# Reshaping a nanobody against nuclear receptor 2C2-associated protein-like

The target is a metazoan nuclear receptor 2C2-associated protein-like sequence: MTDSLLASARVSVSSVLNRNVKEFGKQFLIDGSDETCWNSDEGLPQWVLLRFLHPVLIARLCVRFQGGFAGRECHLEGGDSPQTLRRLADFYPEDVNALQTFDVRAQQPVSVARLVFASSTDFYGRVVVYSLDLLGDCA

The starting nanobody, numbered sequentially: QVQLQESGGGLVQAGGSLRLSCKASGITVRDNDVTWYRQAPGKERELVALILINGVAQTVDSVKGRFTISRDNVQNTVYLEMNNLKPEDTAVYYCNADGYNEGEDYWGQGTQVTVSS

Here is the predicted structure of the unmutated complex.
Amino acid sequence: MTDSLLASARVSVSSVLNRNVKEFGKQFLIDGSDETCWNSDEGLPQWVLLRFLHPVLIARLCVRFQGGFAGRECHLEGGDSPQTLRRLADFYPEDVNALQTFDVRAQQPVSVARLVFASSTDFYGRVVVYSLDLLGDCA
Amino acid sequence: QVQLQESGGGLVQAGGSLRLSCKASGITVRDNDVTWYRQAPGKERELVALILINGVAQTVDSVKGRFTISRDNVQNTVYLEMNNLKPEDTAVYYCNADGYNEGEDYWGQGTQVTVSS
Repeated sequence: MTDSLLASARVSVSSVLNRNVKEFGKQFLIDGSDETCWNSDEGLPQWVLLRFLHPVLIARLCVRFQGGFAGRECHLEGGDSPQTLRRLADFYPEDVNALQTFDVRAQQPVSVARLVFASSTDFYGRVVVYSLDLLGDCA
Repeated sequence: QVQLQESGGGLVQAGGSLRLSCKASGITVRDNDVTWYRQAPGKERELVALILINGVAQTVDSVKGRFTISRDNVQNTVYLEMNNLKPEDTAVYYCNADGYNEGEDYWGQGTQVTVSS
């Protein structure tokens, strides 16, 4: 059975547009709303850090961007701590406002994961994410 | 400025109960994960309980069934209800909230909990 891993994770983000967390903060990645989003500030890379109380096996990644503000060259990292992350998978979203699913099939459980948007379709390096999920199993 | 202030600690006999409070300002407890840590003398700080943005509460195994974490969004406060306290629960208890960016953590000053045998 594959479960949503973000529902049980602490979430941190690289930046928030003008530090306006009320309108654009990390909480909007996981609130289940199509009308709210995390809106990053300028610069690259942008990222989402996820910390789990128990190790997890990551199988799939689901993300929905705002068109014009999508990640282009992206990867998923994982490990035991934020300081020991290893690259698990690369993914290359399309610049569309549709839910996109990528198989990652991590081979080892991790306690920390980070989605890295190393480049963006926005010239200034912003990303806008309406929803994000990781699907997998508790190890 | 973000501030977290713990209160409710004290001296209690084994088997007793305490409720700790973490009052936040400058952030909302509704929109941020809030974590309780504790640090006993000579030991490293350890996670005890957390409440996620979506409201899901989690506790470590050593306190499961004895400690309950909750929040009050109106008072902007997170609580740690501690029951059936044991001498090994003696520590300074800290609340923590993440900042917006990597490395931005906010910590309270801590509240002492002492459990006598």

All structures and binding outcomes here are computed predictions, untested by experiment.

## Design 1

The swaps p.Leu52Tyr and p.Tyr100Glu came together. The binder's CDR2 Leu52 had rested on target Ser8, Ala9 and Arg10, and its CDR3 Tyr100 on target Arg19 and Val21. The substitutions enhanced predicted affinity, and this design became the incumbent.

Tyr52 kept those contacts and hydrogen-bonded to the target's Ser8 backbone. Glu100 lay against target Val13, Val16, Val21 and Lys26, bonding to the Val13 and Lys26 backbones. The added hydrogen bonds may have helped, though neither swap can be credited alone.

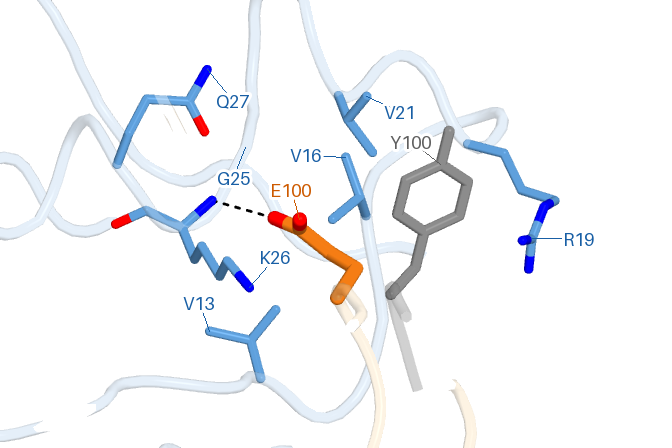
The p.Tyr100Glu swap (old side chain gray, new orange), with target residues including Val13, Val21 and Lys26 in blue. Each close-up shows one of several predicted models, with close polar atoms joined by dashes; only those that persist from model to model count as bonds in the text.

## Design 2

In CDR1, p.Asp31Glu lengthened a side chain touching target Gln27. Afterward, the binder was predicted to bind more loosely. Glu31 still touched Gln27, so the contacts do not explain the loss.

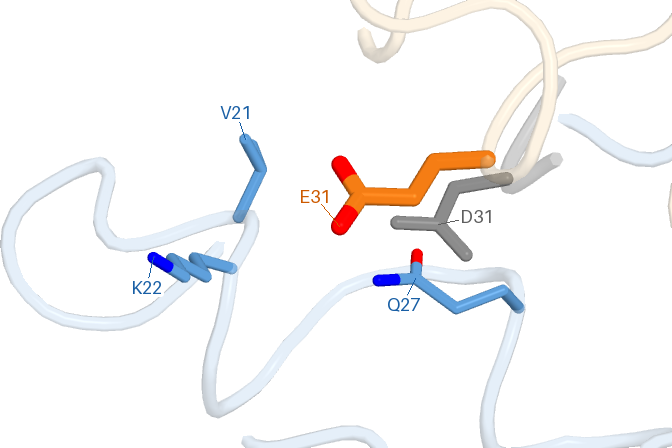
The p.Asp31Glu swap beside target Val21, Lys22 and Gln27.

## Design 3

The swap p.Asp33Glu altered a CDR1 residue that lay against target Arg10 and hydrogen-bonded to the Val11 backbone. The computed verdict was that it destabilized binding. Glu33 kept both interactions and even added a salt bridge to target Lys26, suggesting that extra length fitted poorly despite a suitable charge.

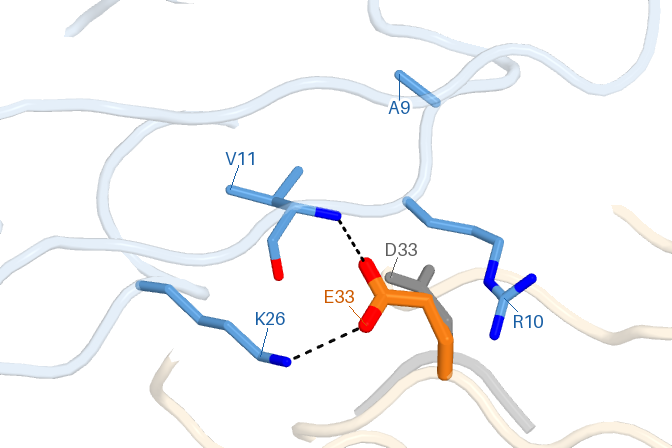
The p.Asp33Glu swap with target Arg10, Val11 and Lys26.

## Design 4

Here p.Tyr52Met accompanied p.Asn54His. The tyrosine had covered target Ser8 through Arg10, while the asparagine grazed Ala7. This variant was predicted to be a far weaker binder than the incumbent. It could not be placed reliably on the target, so blaming the lost aromatic ring would be a guess.

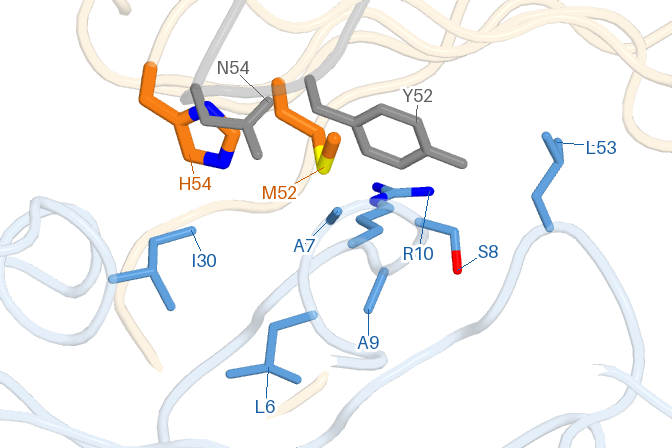
The p.Tyr52Met and p.Asn54His swaps near target Ala7 through Arg10.

## Design 5

The pair p.Thr35Ile and p.Tyr52Phe replaced a threonine skimming target Arg10 and the tyrosine bonded to target Ser8. All told, the variant was expected to bind more weakly. Ile35 pressed against Arg10, and Phe52 kept the ring contacts but lost the hydrogen bond. The missing hydroxyl or the bulkier isoleucine could be responsible.

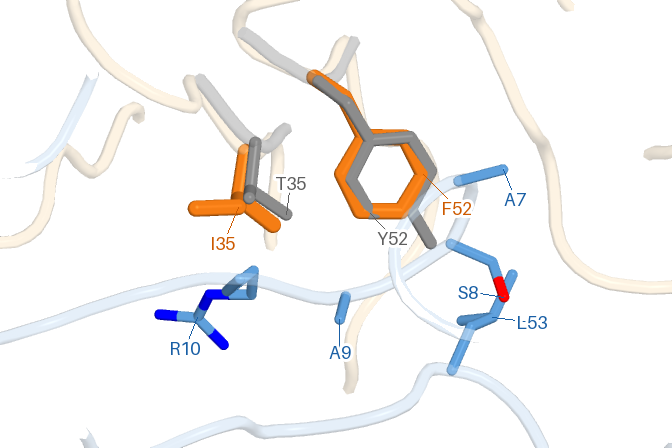
The p.Tyr52Phe and p.Thr35Ile swaps with target Ser8, Ala9 and Arg10.

## Design 6

This design combined p.Asp33Gly, p.Asn101Asp and p.Asp105Arg. Asp33 had held target Arg10 and Val11, Asn101 had brushed target Ser12 through Ser15, and Asp105 had just reached target Arg51. The prediction: a much worse binder.

No dependable binding geometry emerged. Glycine may have removed a needed side chain, and the new arginine may have repelled target Arg51.

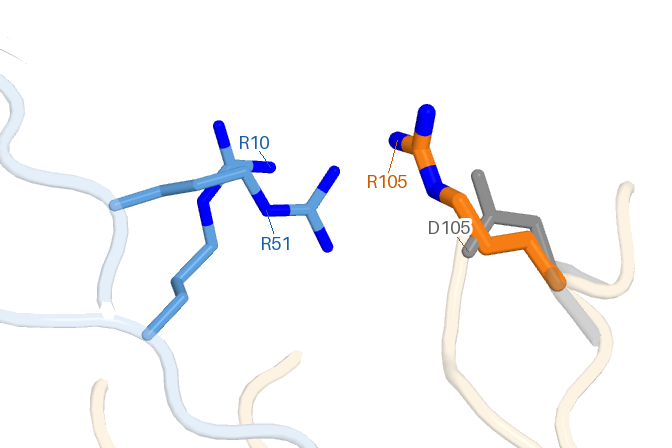
The p.Asp105Arg swap, laid onto the incumbent's pose, near target Arg10 and Arg51.

## Design 7

With p.Asp33Trp, a large aromatic replaced the aspartate beside target Arg10 and Val11. The substitution sharply reduced predicted affinity, and the binder's placement became uncertain. Taken with glutamate and glycine, this suggests a site suited to a short acidic side chain.

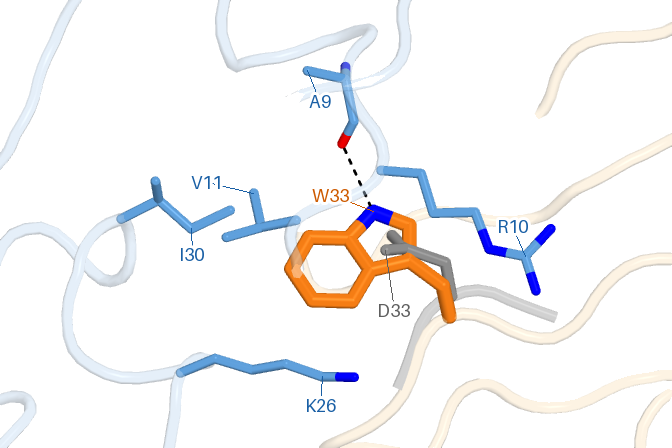
The p.Asp33Trp swap near target Arg10, Val11 and Lys26.

## Design 8

In CDR2, p.Gln58Glu turned an amide resting on target Leu53 into an acid. After this swap, the binder was predicted to bind tighter, and it became the incumbent.

Glu58 still met Leu53, while binder Glu100 lost its backbone bond to target Val13. These contacts leave the gain unexplained, although negative charge may suit a target face carrying several arginines.

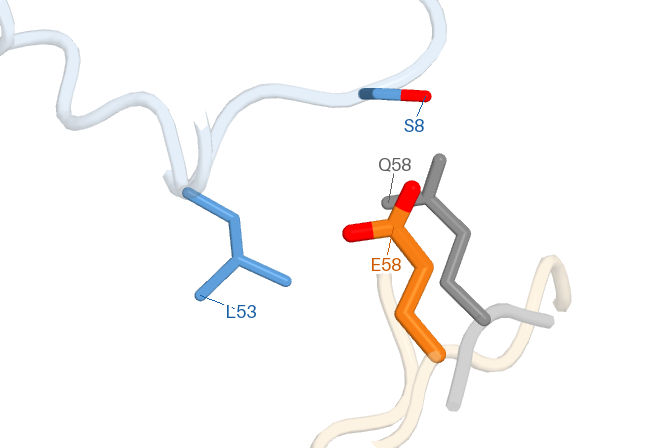
The p.Gln58Glu swap beside target Ser8 and Leu53.

## Design 9

Next came p.Asn32Arg and p.Tyr106Phe. The asparagine had hydrogen-bonded to target Lys26, and the tyrosine had grazed Arg19. The modelled verdict was strongly destabilizing for binding.

Arg32 brought positive charge close to Lys26, and Phe106 made no lasting contact. Binder Glu102 also moved from target Trp47 to Leu49 and Pro82. Trading a hydrogen bond for repulsion is a plausible cause, though it was not tested alone.

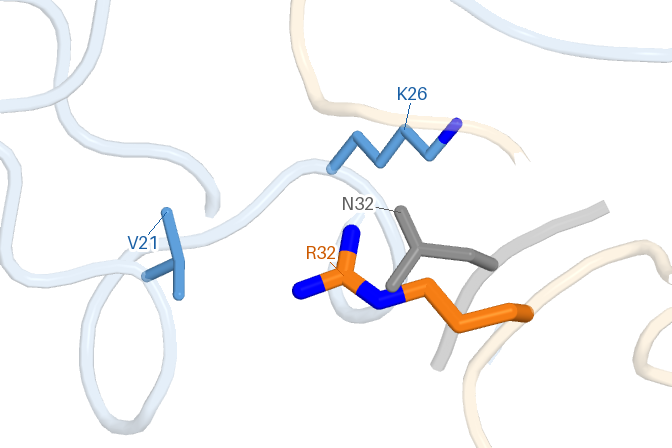
The p.Asn32Arg swap with target Val21 and Lys26.

## Design 10

This design joined p.Asn54Leu, p.Val56Ile and p.Asn101Arg. In the incumbent, Asn54 bonded to the target's Ala7 backbone, Val56 had no consistent partner, and Asn101 skimmed target Val13 through Val16 and Arg19. The variant was a stronger predicted binder than the incumbent and replaced it.

Leu54 settled against target Ala7 and Ile30, and Ile56 against Ala7. Arg101 touched target Ser14, near the like-charged Arg19. Binder Glu58, Asp98 and Glu100 gained bonds to target His54, Arg10 and Val13 respectively. These bonds and the new hydrophobic packing may have outweighed losses such as binder Glu104's salt bridge to target Arg19.

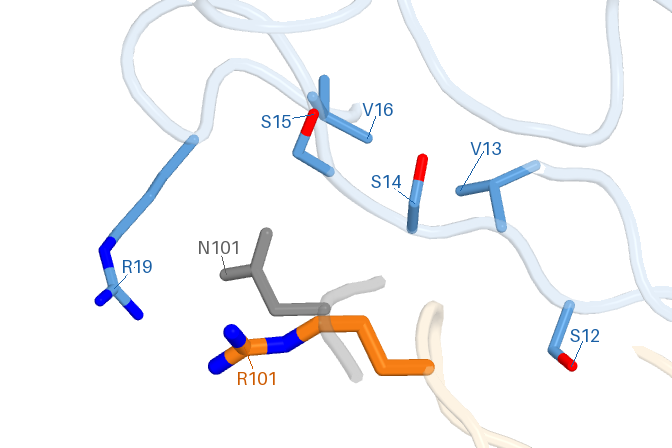
The p.Asn101Arg swap alongside target Ser12 through Val16 and Arg19.

## Design 11

The swaps p.Glu58His and p.Arg101Phe replaced the glutamate at target Leu53 and His54 and the arginine at target Ser14. Overall, the variant was predicted to bind about the same, and the incumbent stayed.

His58 kept Leu53 but lost the hydrogen bond, while Phe101 spread across target Val13 through Val16 and Arg19. Binder Asp33 and Asp98 lost backbone bonds, so gains and losses may have cancelled.

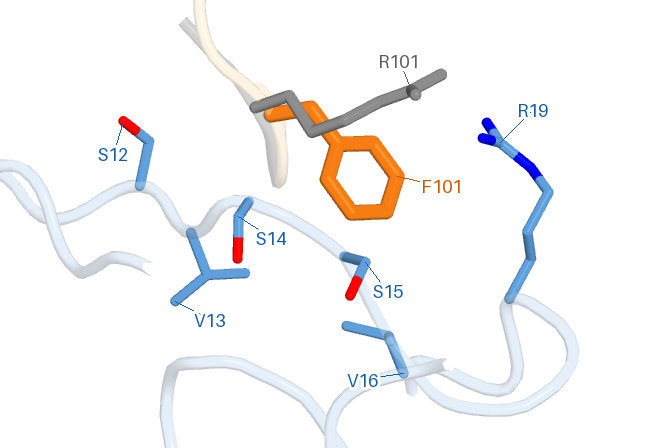
The p.Arg101Phe swap with target Ser12 through Val16 and Arg19.

## Design 12

Here p.Asp31Thr changed the residue touching target Gln27, and p.Tyr52Leu restored leucine where tyrosine covered target Ser8 through Arg10. The computed result: a far worse binder.

Thr31 stayed on Gln27, but Leu52 exchanged target Arg10 for Leu53. Binder Asn32 and Asp33 lost their hydrogen bonds, suggesting that one or both swaps unsettled CDR1.

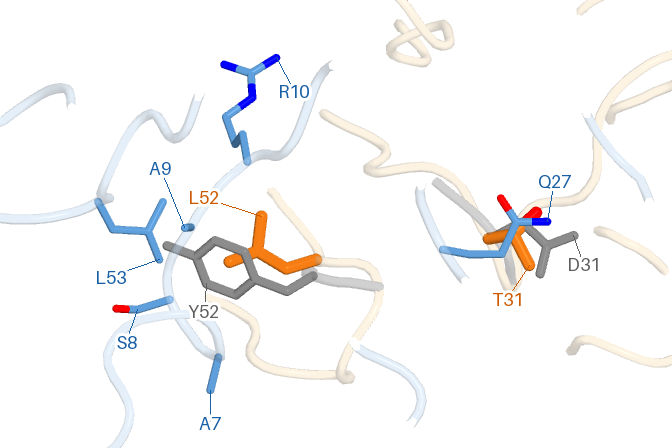
The p.Tyr52Leu and p.Asp31Thr swaps near target Ser8, Arg10, Gln27 and Leu53.

## Design 13

Alone, p.Arg101Gln removed the positive charge lying on target Ser14 near Arg19. The substitution was roughly neutral for predicted affinity and was not kept. Gln101 touched Ser14 and bonded to its backbone. The position seems tolerant, which hints that arginine was not essential to the gain in design 10.

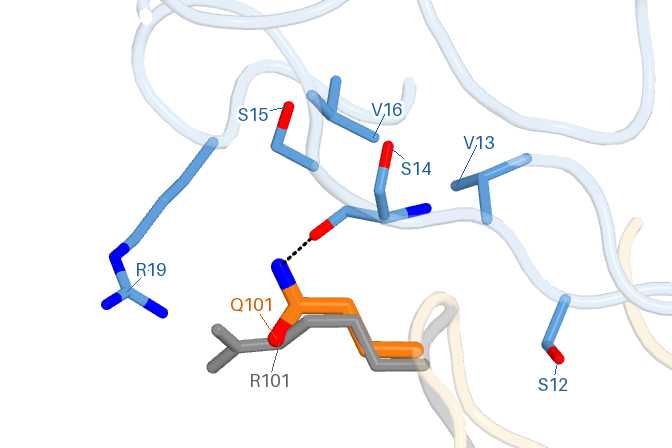
The p.Arg101Gln swap beside target Ser14 and Arg19.

## Design 14

The pair p.Tyr52Phe and p.Leu54Arg altered the ring over target Ser8 through Arg10 and the leucine against target Ala7 and Ile30. After these swaps, the binder was expected to hold more loosely.

Both new residues kept those partners, but binder Glu58 lost its bond to target His54. Arginine probably suited the nonpolar patch poorly. Phenylalanine may also have contributed, although this incumbent's Tyr52 had no hydrogen bond to the target to lose.

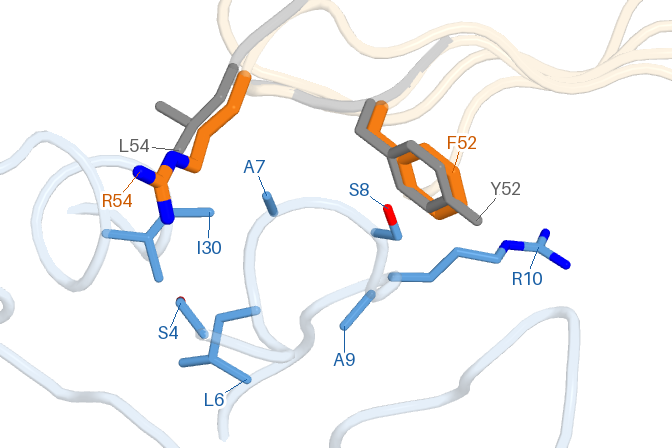
The p.Tyr52Phe and p.Leu54Arg swaps with target Ala7 through Arg10 and Ile30.

## Design 15

In CDR2, p.Leu50Asn replaced a leucine lying against target Arg10. The predicted verdict was destabilizing for binding. Asn50 scarcely reached Arg10, and binder Glu58 lost its bond to target His54. Arginine has a hydrocarbon stem, which leucine probably covers better than a small polar amide does.

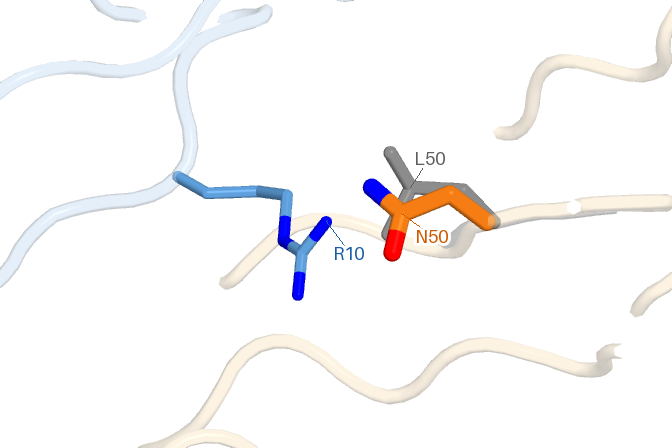
The p.Leu50Asn swap beside target Arg10.

## Design 16

This design combined p.Asn32Ser, p.Gly99Asp and p.Arg101Asp. Binder Asn32 and Gly99 had hydrogen-bonded to target Lys26, while Arg101 sat by target Ser14 and Arg19. The variant was modelled as a weaker binder than the incumbent.

Asp101 formed a salt bridge with Arg19, but Ser32 lost steady contact and Asp99 only brushed target Ser12 and Lys26. Binder Leu50 and Asp98 also lost their interactions with target Arg10. The new charge pair apparently could not repay these losses.

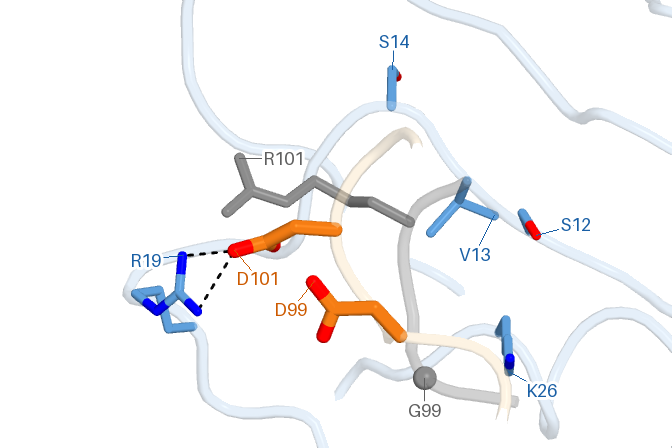
The p.Arg101Asp and p.Gly99Asp swaps near target Ser12, Arg19 and Lys26.

## Design 17

The swaps p.Glu58Arg and p.Glu100Tyr removed one acid at target Leu53 and His54, and another at target Val13, Val16, Val21 and Lys26. All told, the variant was predicted to bind far more weakly.

Arg58 bonded to target Ser8 instead of His54. Tyr100 bonded to target Arg19 but left Lys26. Losing that contact, or making the binder more positive against a basic surface, could explain the drop.

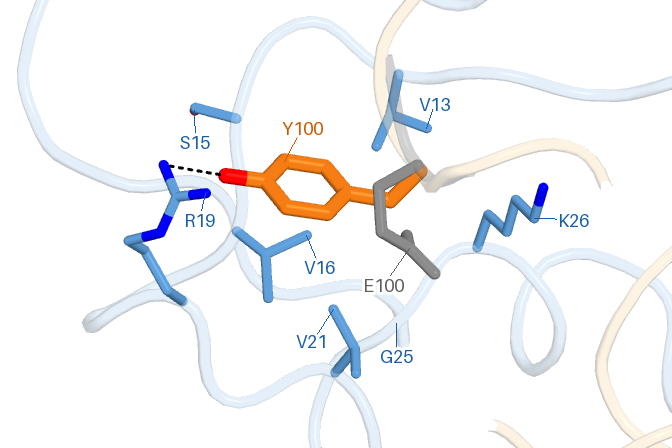
The p.Glu100Tyr swap with target Val13, Arg19, Val21 and Lys26.

## Design 18

In CDR3, p.Asp98Trp replaced an aspartate that formed salt bridges with target Arg10 and Arg51 and a backbone hydrogen bond with Lys26. The prediction: a much worse binder. Trp98 lay against the arginines but made none of those bonds, and binder Leu50 slipped off Arg10. Bulk seemingly could not substitute for complementary charge.

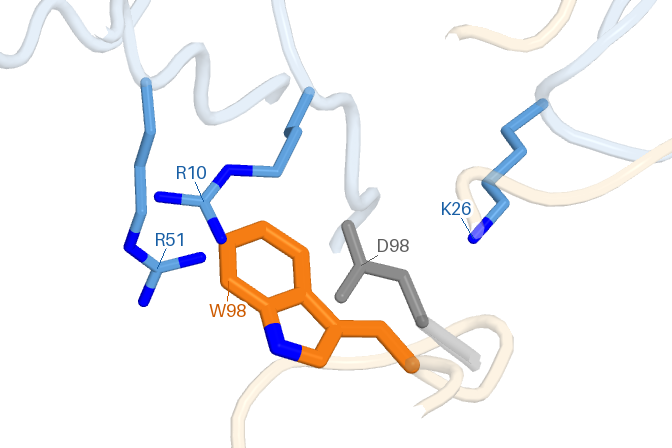
The p.Asp98Trp swap with target Arg10, Lys26 and Arg51.

## What this target wants

Design 10 was the best overall, with a confidently modelled interface and far better predicted binding than the start. It carried p.Leu52Tyr, p.Asn54Leu, p.Val56Ile, p.Gln58Glu, p.Tyr100Glu and p.Asn101Arg.

Its sequence: QVQLQESGGGLVQAGGSLRLSCKASGITVRDNDVTWYRQAPGKERELVALIYILGIAETVDSVKGRFTISRDNVQNTVYLEMNNLKPEDTAVYYCNADGEREGEDYWGQGTQVTVSS

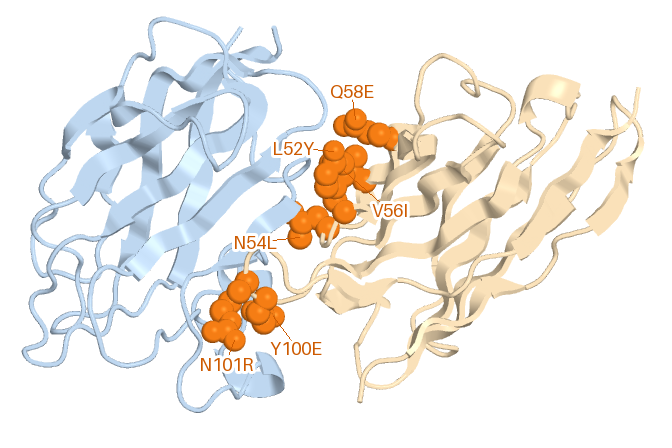
The whole final complex, with the target pale blue, the binder pale orange and side chains differing from the start as orange spheres.

The predictions favored surrounding target Arg10 with short acids at binder positions 33 and 98, a nonpolar leucine at 50 and tyrosine at 52. They also favored aspartate at 31 and glutamate at 58. Binder Asn32, Gly99 and Glu100 supplied hydrogen bonds to target Lys26, while aliphatic residues at 54 and 56 covered the target's Ala7 and Ile30 patch. Support for positions 32, 52, 54, 56, 99 and 100 came only from combined swaps. Position 101 accepted arginine or glutamine about equally.

The predictions disfavored enlarging binder Asp31 or Asp33, putting a small polar residue at 50, and trading Asp98 for bulk. Combinations placing arginine at 32, 54, 58 or 105 also fared poorly. Preserving the network around target Arg10 and Lys26 appeared to matter more than adding a salt bridge.